# A nanobody against a Chloroflexota LysM domain protein

A tryptophan on a helical stretch marked the site, with a proline, a tyrosine, an alanine and several charged residues around it. The target was the LysM peptidoglycan-binding domain-containing protein of a Chloroflexota bacterium, possibly just one domain of it.

Target sequence: MPRSEGGSGVDQPTTEQPTETERVMEQRRGERGGSGTTSMKTYTVKSGDTLSDIAQSEMGDANRWPELYAANKEAVGKNPDLIHPGLELKIPD

Starting nanobody (VHH): QLQLVESGGGLVQAGGSMRLSCAASRNIYIYKVGWHRQAPGKQRELVAKIEFGRTDYADSVKGRFTISRDNTKNTVYLQMNSLKVEDTAVYYCAATGIIDDEEYWGQGTQVTVSS

Computed backbone of the complex, before any changes:
């Protein structure tokens, strides 16, 4: 029973309660992407950057890199260590 | 694979306090963690969650329960105050990986609140 909480969908709404990062990304085209919305702060990856480095410089705490990754999971892909110069990252608040 | 072990449950008088622990086998800070509970004959419900340092609670426990995380011990806690008989349940720790999106569950710990 405990291991299957997210698998069945019966008593948990994982897809209906997305993480904060997923909610931000889902709204990008609907609300944030609507005209007049202030643009989300972004950062363009430079040679030698890691998500940890970027979290330190742009979010003030290297240990926030998992939050940074979650906000950019589609752009970065399944491996958080594989970011390339020129990649544009959304910087969560 | 992440393993979660709950502890700290037991018998407590109504109005009392109890702290549950959820010890993780590896870096808990890359997981979104929640506490759930299931009373006999009832559906399991989310009680509290902590994601990126942000906390959220079911209405039935707001102001009485506090979730917290200690990354150096790879442990998430649920501090339960002002316990009521209706808080009696098996409490489960669950975590969802930020990277792999996989969900992991502990074995549960019984909390029994007597009047």
């Amino acid at each position: 029973m405990p291991r299957s909480e997210g698998g069945s969908g019966v008593d948990q709404p994982t897809t209906e309660q997305p993480t904060e990062t997923e909610r931000v990304m889902e709204q990008r085209r609907g609300e944030r992407g609507g005209s007049g919305t202030t643009s989300m702060k972004t950062y363009t990856v430079k040679s030698g950057d890691t998500l940890s480095d970027i979290a330190q410089s742009e979010m003030g705490d290297a240990n926030r890199w998992p939050e940074l990754y979650a906000a950019n999971k589609e752009a970065v892909g399944k491996n958080p260590d594989l970011i390339h110069p020129g990649l544009e990252l959304k910087i969560p608040d | 694979q992440l393993q979660l072990v709950e502890s700290g449950g037991g018998l407590v008088q109504a109005g009392g306090s109890m702290r549950l622990s959820c010890a993780a086998s590896r870096n808990i800070y890359i997981y979104k963690v929640g506490w759930h509970r299931q009373a006999p004959g009832k559906q399991r419900e989310l009680v509290a969650k902590i994601e990126f340092g942000r906390t959220d609670y079911a209405d039935s426990v707001k102001g009485r329960f506090t979730i917290s995380r200690d990354n150096t011990k790879n442990t998430v806690y649920l501090q339960m105050n002002s316990l009521k008989v209706e808080d009696t349940a098996v409490y489960y720790c669950a975590a969802t990986g930020i990277i792999d999106d996989e969900e992991y569950w502990g074995q549960g710990t019984q909390v029994t609140v007597s009047s």

Every structure and ranking here came from computation rather than measurement. Numbering ran sequentially along each chain, not by an antibody scheme.

At the start, the binder's CDR1 residues Y29 and I30 lay against target W65, with Y29 also reaching P66. In CDR2, F52 covered target P66, E67 and A70, while R54 paired with target E67. In CDR3, I99 rested on target Y69 and P80, and target K73 was held by the backbones of I98 and I99 and a salt bridge from D101. Each round mutated the template, the best binder so far, which changed only when a variant ranked better.

## CDR2 and CDR3 along the helix

Round 1 combined F52->H and R54->Y, and ranked far worse. No reliable pose emerged. Histidine put a polar ring where phenylalanine had covered target P66, E67 and A70. Tyrosine removed the charge that had paired with target E67, though that charge had also sat near target R64. Either mutation could have been responsible.

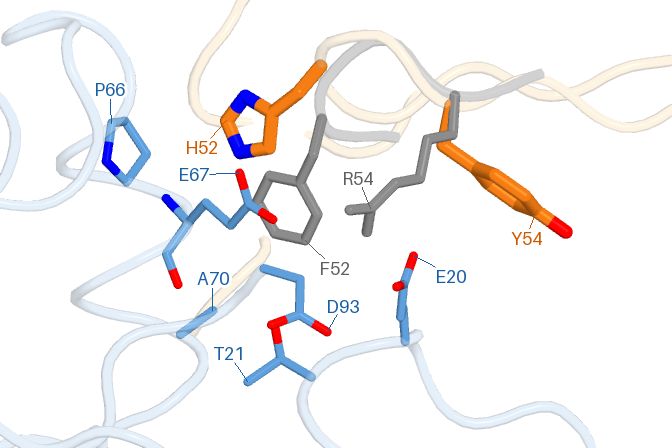
F52->H and R54->Y near target P66, E67 and A70, with old side chains gray, new ones orange and target residues blue. These views use one predicted model apiece and draw its polar contacts as dashes; the text counts only contacts that most of the models share.

With I98->V and E103->H, round 2 ranked better and became the template. V98 kept the backbone hydrogen bond to target K73 and gained packing on target P66, while the pose shifted and binder Y29 left target W65. Position 103 had no stable contact before or after, and the two mutations' contributions could not be separated.

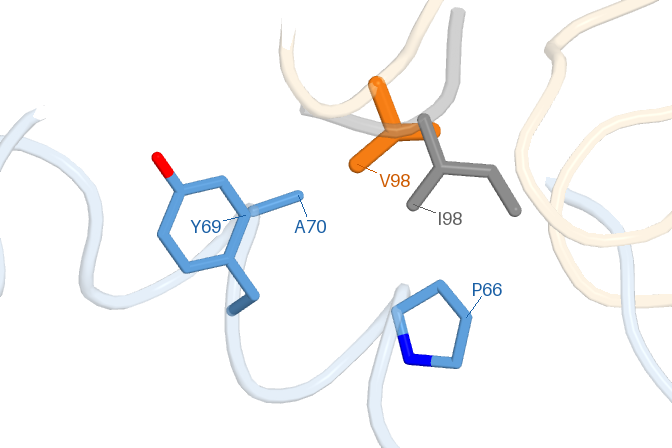
I98->V beside target P66, Y69 and A70.

G53->R, alone in round 3, ranked worse. Glycine had made no lasting contact. In a different pose, arginine formed a salt bridge with target D93 but approached the positive target R64, and that repulsion may have outweighed the new pairing.

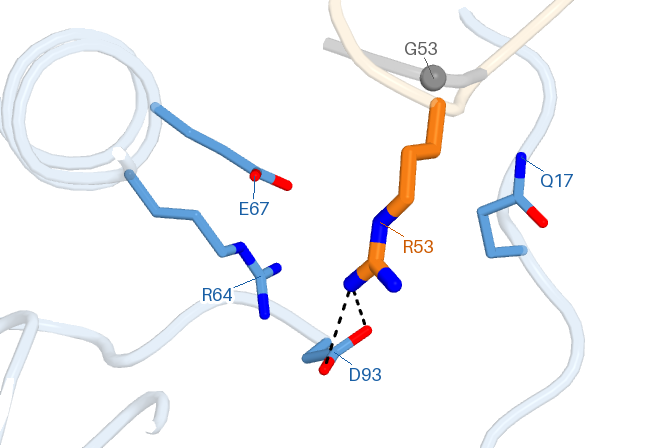
G53->R with target R64, E67 and D93.

Round 4 tried F52->Y, which ranked far worse. The model could no longer place the binder confidently. Tyrosine added only a hydroxyl, suggesting that the patch formed by target P66, E67 and A70 had little tolerance for extra length or polarity.

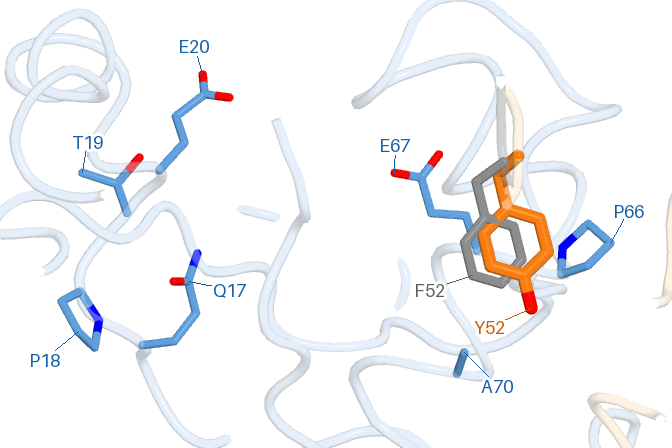
F52->Y near target P66, E67 and A70.

In round 5, F52->L also ranked far worse, again without a dependable pose. Leucine kept the position hydrophobic, so greasiness alone seemed insufficient. Phenylalanine's flat face probably mattered, since aromatic rings stack well on prolines such as target P66.

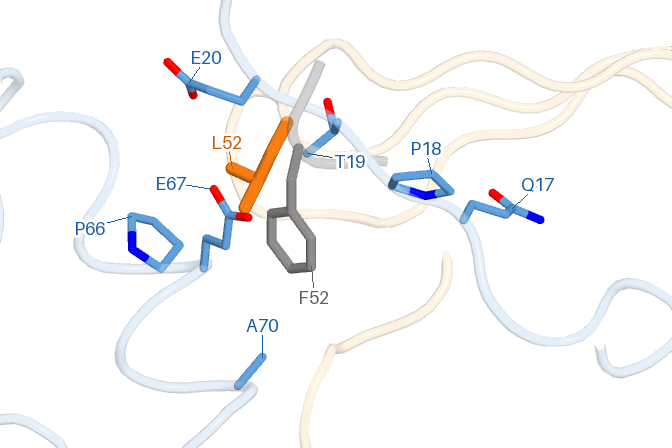
F52->L near target P66, E67 and A70.

## The three loops around target W65 to K73

Round 6 brought together K32->Y, G53->R and V98->I; the variant ranked better, and all three were carried forward. In a new pose, Y32 grazed target A70, where lysine had made no steady contact. I98 traded valine's packing on target P66 for Y69 and A70, keeping its backbone bond to K73. R53 was still near target R64, but now paired with target E67 and hydrogen-bonded to the backbone of target D93. Given round 3, the arginine's value may have depended on its neighbours and the pose, but no single mutation could be credited.

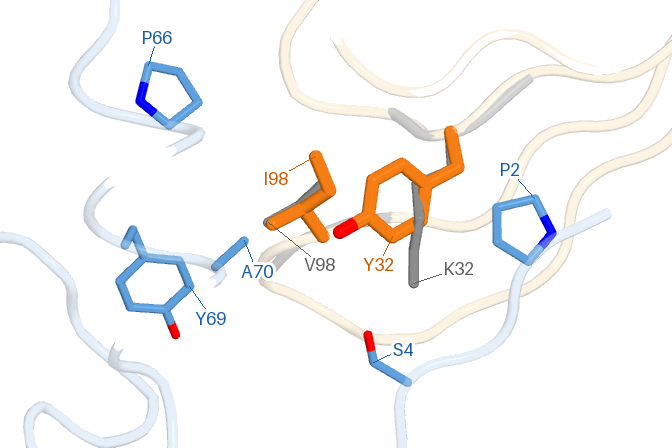
V98->I and K32->Y with target P66, Y69 and A70.

Y29->F, I99->N and H103->F ranked far worse in round 7, and the pose changed. Lacking the hydroxyl, F29 lost the hydrogen bond to target E67 and lay on target W65 and P66. N99 still touched target Y69 and hydrogen-bonded to it, but gave up target P80 and the backbone bond to K73. New packing of F103 on target T21 and M25 apparently did not make up for these losses.

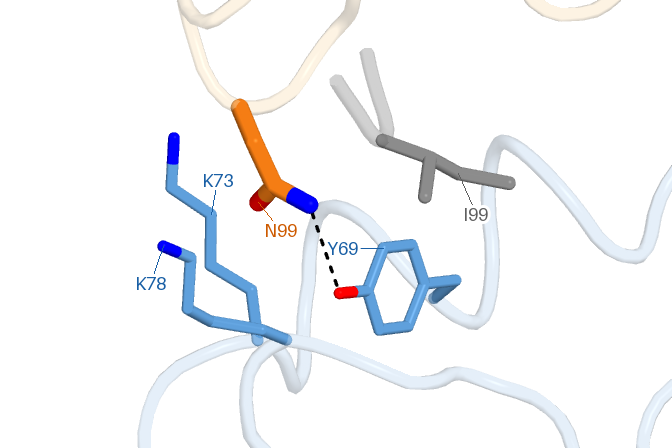
I99->N beside target Y69, K73 and K78.

Round 8 introduced Y32->V, T96->Y and I98->L, and the result ranked far worse. Position 32 moved its light touch from target A70 to M25, and Y96 met target M25 and E26, where threonine had had no regular partner. L98 kept its backbone bond to target K73 but left Y69 and A70. As the pose shifted, binder I99 replaced I30 on target W65, and the hydrogen bonds from R53 to target D93 and from I99 to target K73 disappeared. The added contacts seemed a poor exchange for those lost.

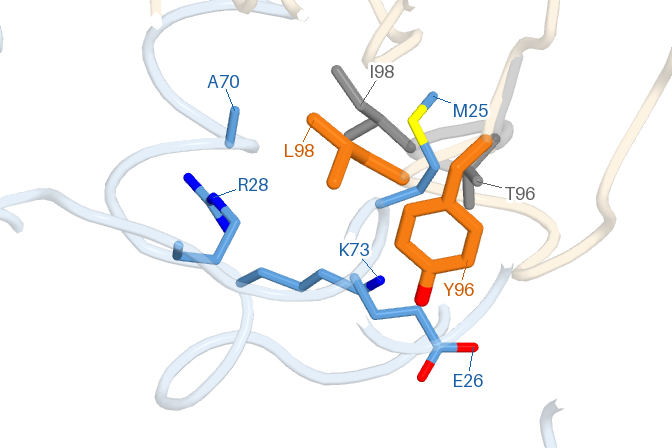
I98->L and T96->Y with target M25, E26, A70 and K73.

The round 9 variant, carrying E51->F, R53->M and A95->W, ranked far worse. It had no trustworthy pose. Methionine could not reproduce arginine's polar links to target E67 and D93. Large rings at 51 and 95, neither previously a contact position, might also have distorted the loops.

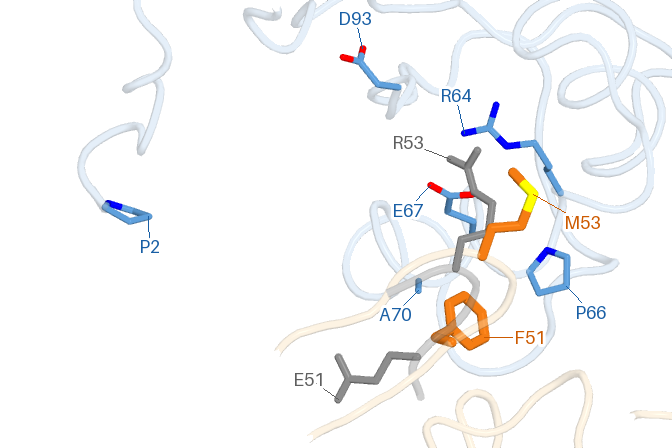
E51->F and R53->M near target R64, E67 and D93.

Round 10 made the single mutation I30->K and ranked worse. Isoleucine had spanned target W65 and P66, whereas lysine, in an altered pose, reached only W65. A flexible, charged side chain probably covered this nonpolar pair less well than a branched hydrocarbon.

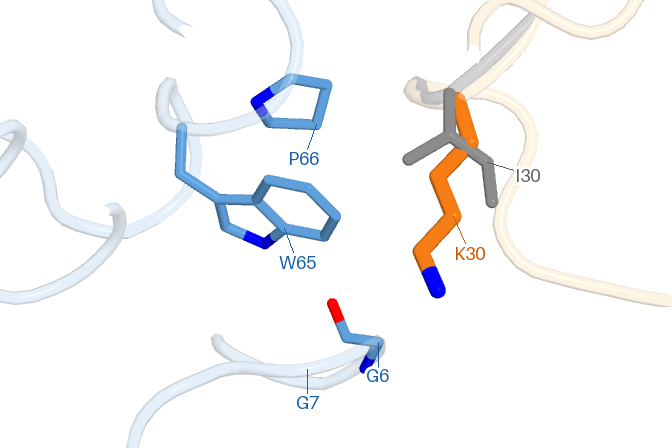
I30->K beside target W65 and P66.

Pairing Y32->N with K49->S in round 11 gave a design that ranked far worse. Its placement was uncertain. Y32 had only brushed target A70 and K49 had had no consistent partner, so the contacts did not explain the drop.

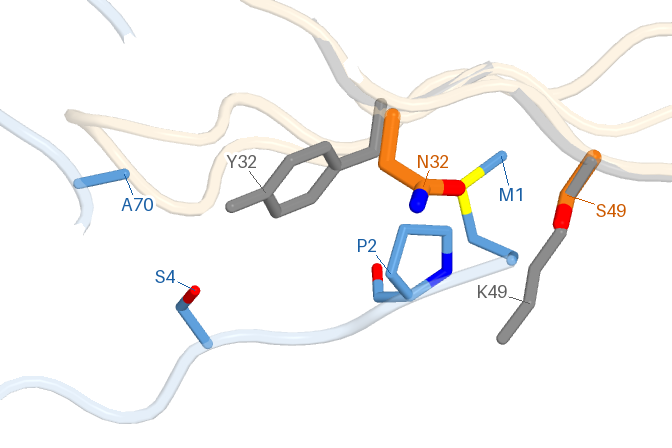
Y32->N and K49->S with target P2, S4 and A70.

Round 12 tested Y32->F, E51->V and A95->I, which together ranked far worse. No convincing complex formed in the model. Of these positions only 32 had touched the target, lightly at A70, so an indirect effect on loop shape was plausible but unproven.

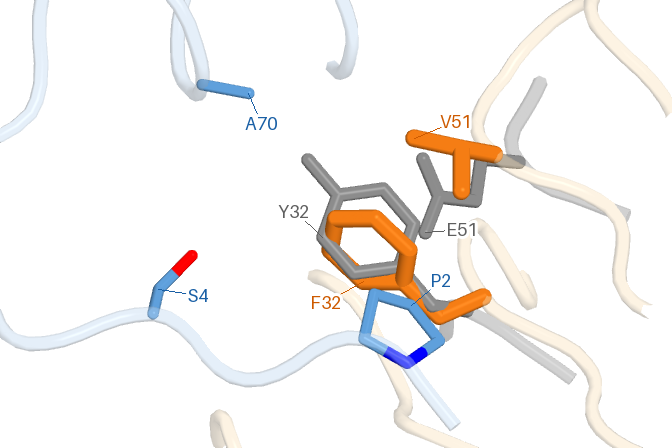
Y32->F and E51->V with target P2, S4 and A70.

## Binder positions 98 and 30

On its own in round 13, I98->L ranked about the same, and the template kept isoleucine. Leucine retained the packing on target Y69 and A70 and the backbone bond to K73, and added target P66. Meanwhile binder I99 lost its own bond to target K73, perhaps cancelling the gain. This suggested that leucine alone had not caused the fall in round 8.

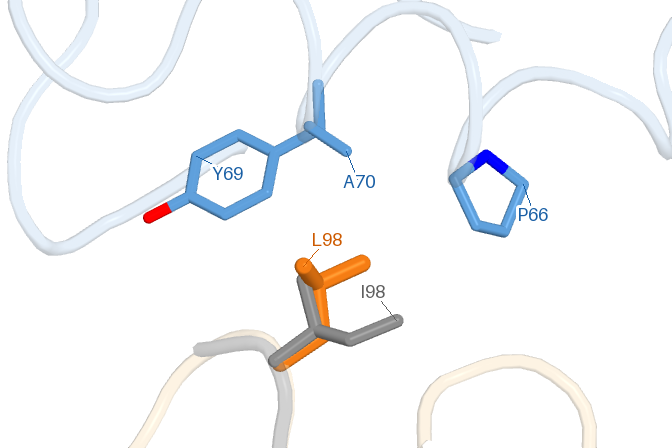
I98->L beside target P66, Y69 and A70.

Round 14 applied I30->W, F52->A and I98->Q, and ranked far worse. The binder found no well-defined pose. Three nonpolar contacts had changed at once, with more bulk at target W65 and P66, no ring over target P66, E67 and A70, and an amide facing target Y69. Their separate costs remained unknown.

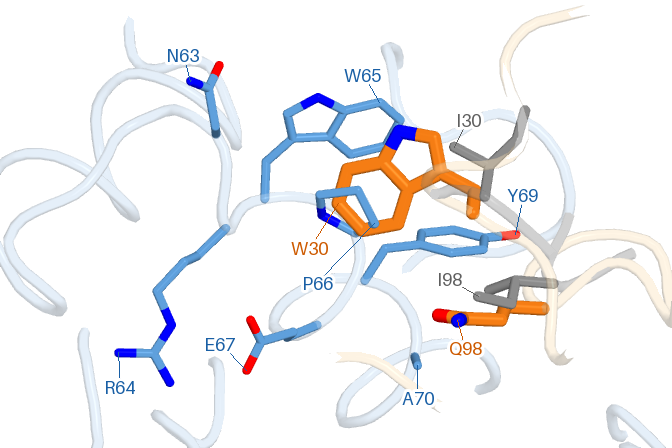
I30->W and I98->Q near target W65, P66, Y69 and A70.

I98->E followed in round 15 and ranked far worse, leaving the pose unresolved. Although target K73 was nearby, position 98 had bonded to it through the backbone. The side chain had lain on target Y69 and A70, where burying a carboxylate was probably costly.

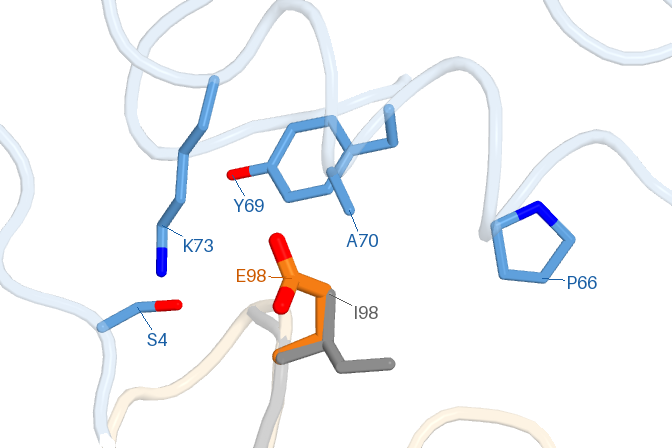
I98->E near target Y69, A70 and K73.

In round 16, I30->L ranked better and entered the template. Like isoleucine, leucine lay against target W65 and P66, though the pose differed. Moving the branch one carbon outward may have improved the fit, but the unchanged partners did not settle the reason.

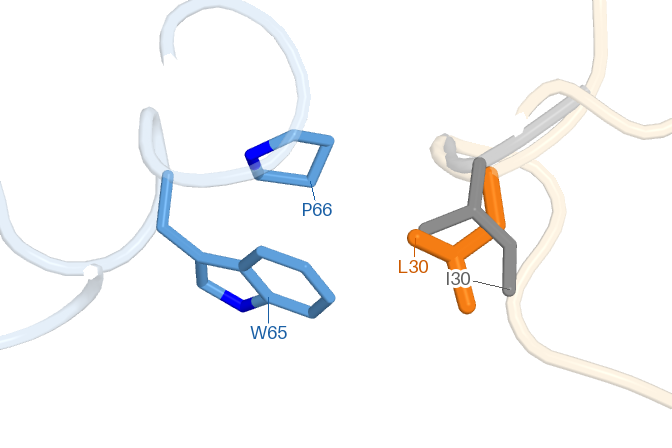
I30->L beside target W65 and P66.

## The flanks of CDR1 and CDR2

Round 17 paired V33->N with I50->Y and ranked far worse. Position 33 stayed clear of the target, while Y50 reached target D11 in a different pose. Neither original residue had made a steady contact, so they may instead have supported the nanobody's own fold.

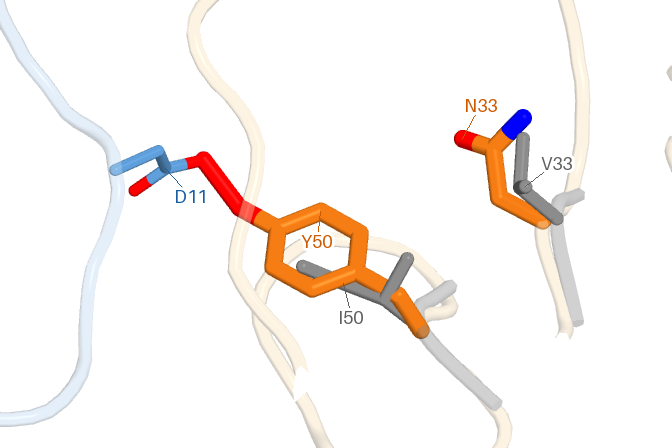
I50->Y and V33->N with target D11.

With I50->F and R53->P, round 18 ranked far worse and yielded no credible pose. Proline removed the side chain that had engaged target E67 and D93, and would also have constrained the CDR2 backbone. The larger residue at 50 could have contributed too.

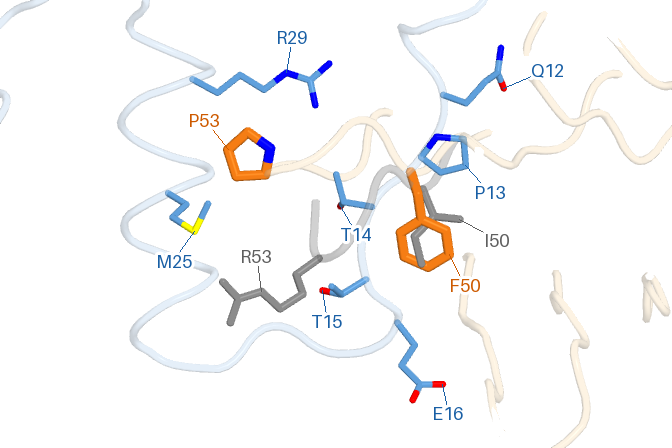
R53->P and I50->F with target Q12 to E16, M25 and R29.

## The whole interface

The best design was the round 16 template, which ranked far better than the start and differed from it by I30->L, K32->Y, G53->R and E103->H. Its interface was predicted with moderate confidence.

Final nanobody: QLQLVESGGGLVQAGGSMRLSCAASRNIYLYYVGWHRQAPGKQRELVAKIEFRRTDYADSVKGRFTISRDNTKNTVYLQMNSLKVEDTAVYYCAATGIIDDEHYWGQGTQVTVSS

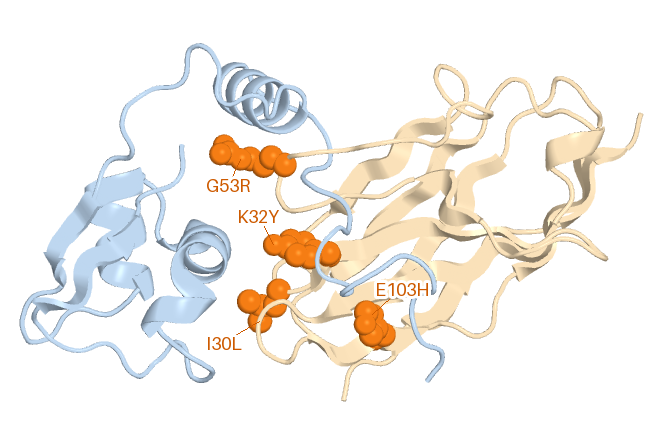
The final complex, with the target pale blue, the binder pale orange and side chains that differ from the start as orange spheres.

The predictions favored nonpolar cover over target W65, P66, Y69 and A70. On the binder, that meant leucine at 30, ahead of isoleucine and lysine; phenylalanine at 52, where neither tyrosine nor leucine could substitute; and a branched aliphatic residue at 98, with isoleucine and leucine about level. I99 extended this cover to target P80, although it was never mutated alone.

Around that core, the favored design placed binder Y29 and R53 at target E67, with R53 also reaching target D93, and met target K73 with D101 and the CDR3 backbone. Arginine at 53 was favored only in combination with Y32 and I98. The predictions argued against charge at 30 or 98 and against replacing F52. Less directly, they disfavored a polar residue at 99, added bulk at 50, 51, 95 or 96, and trading contacts at the helical site for new ones toward the target's N-terminus.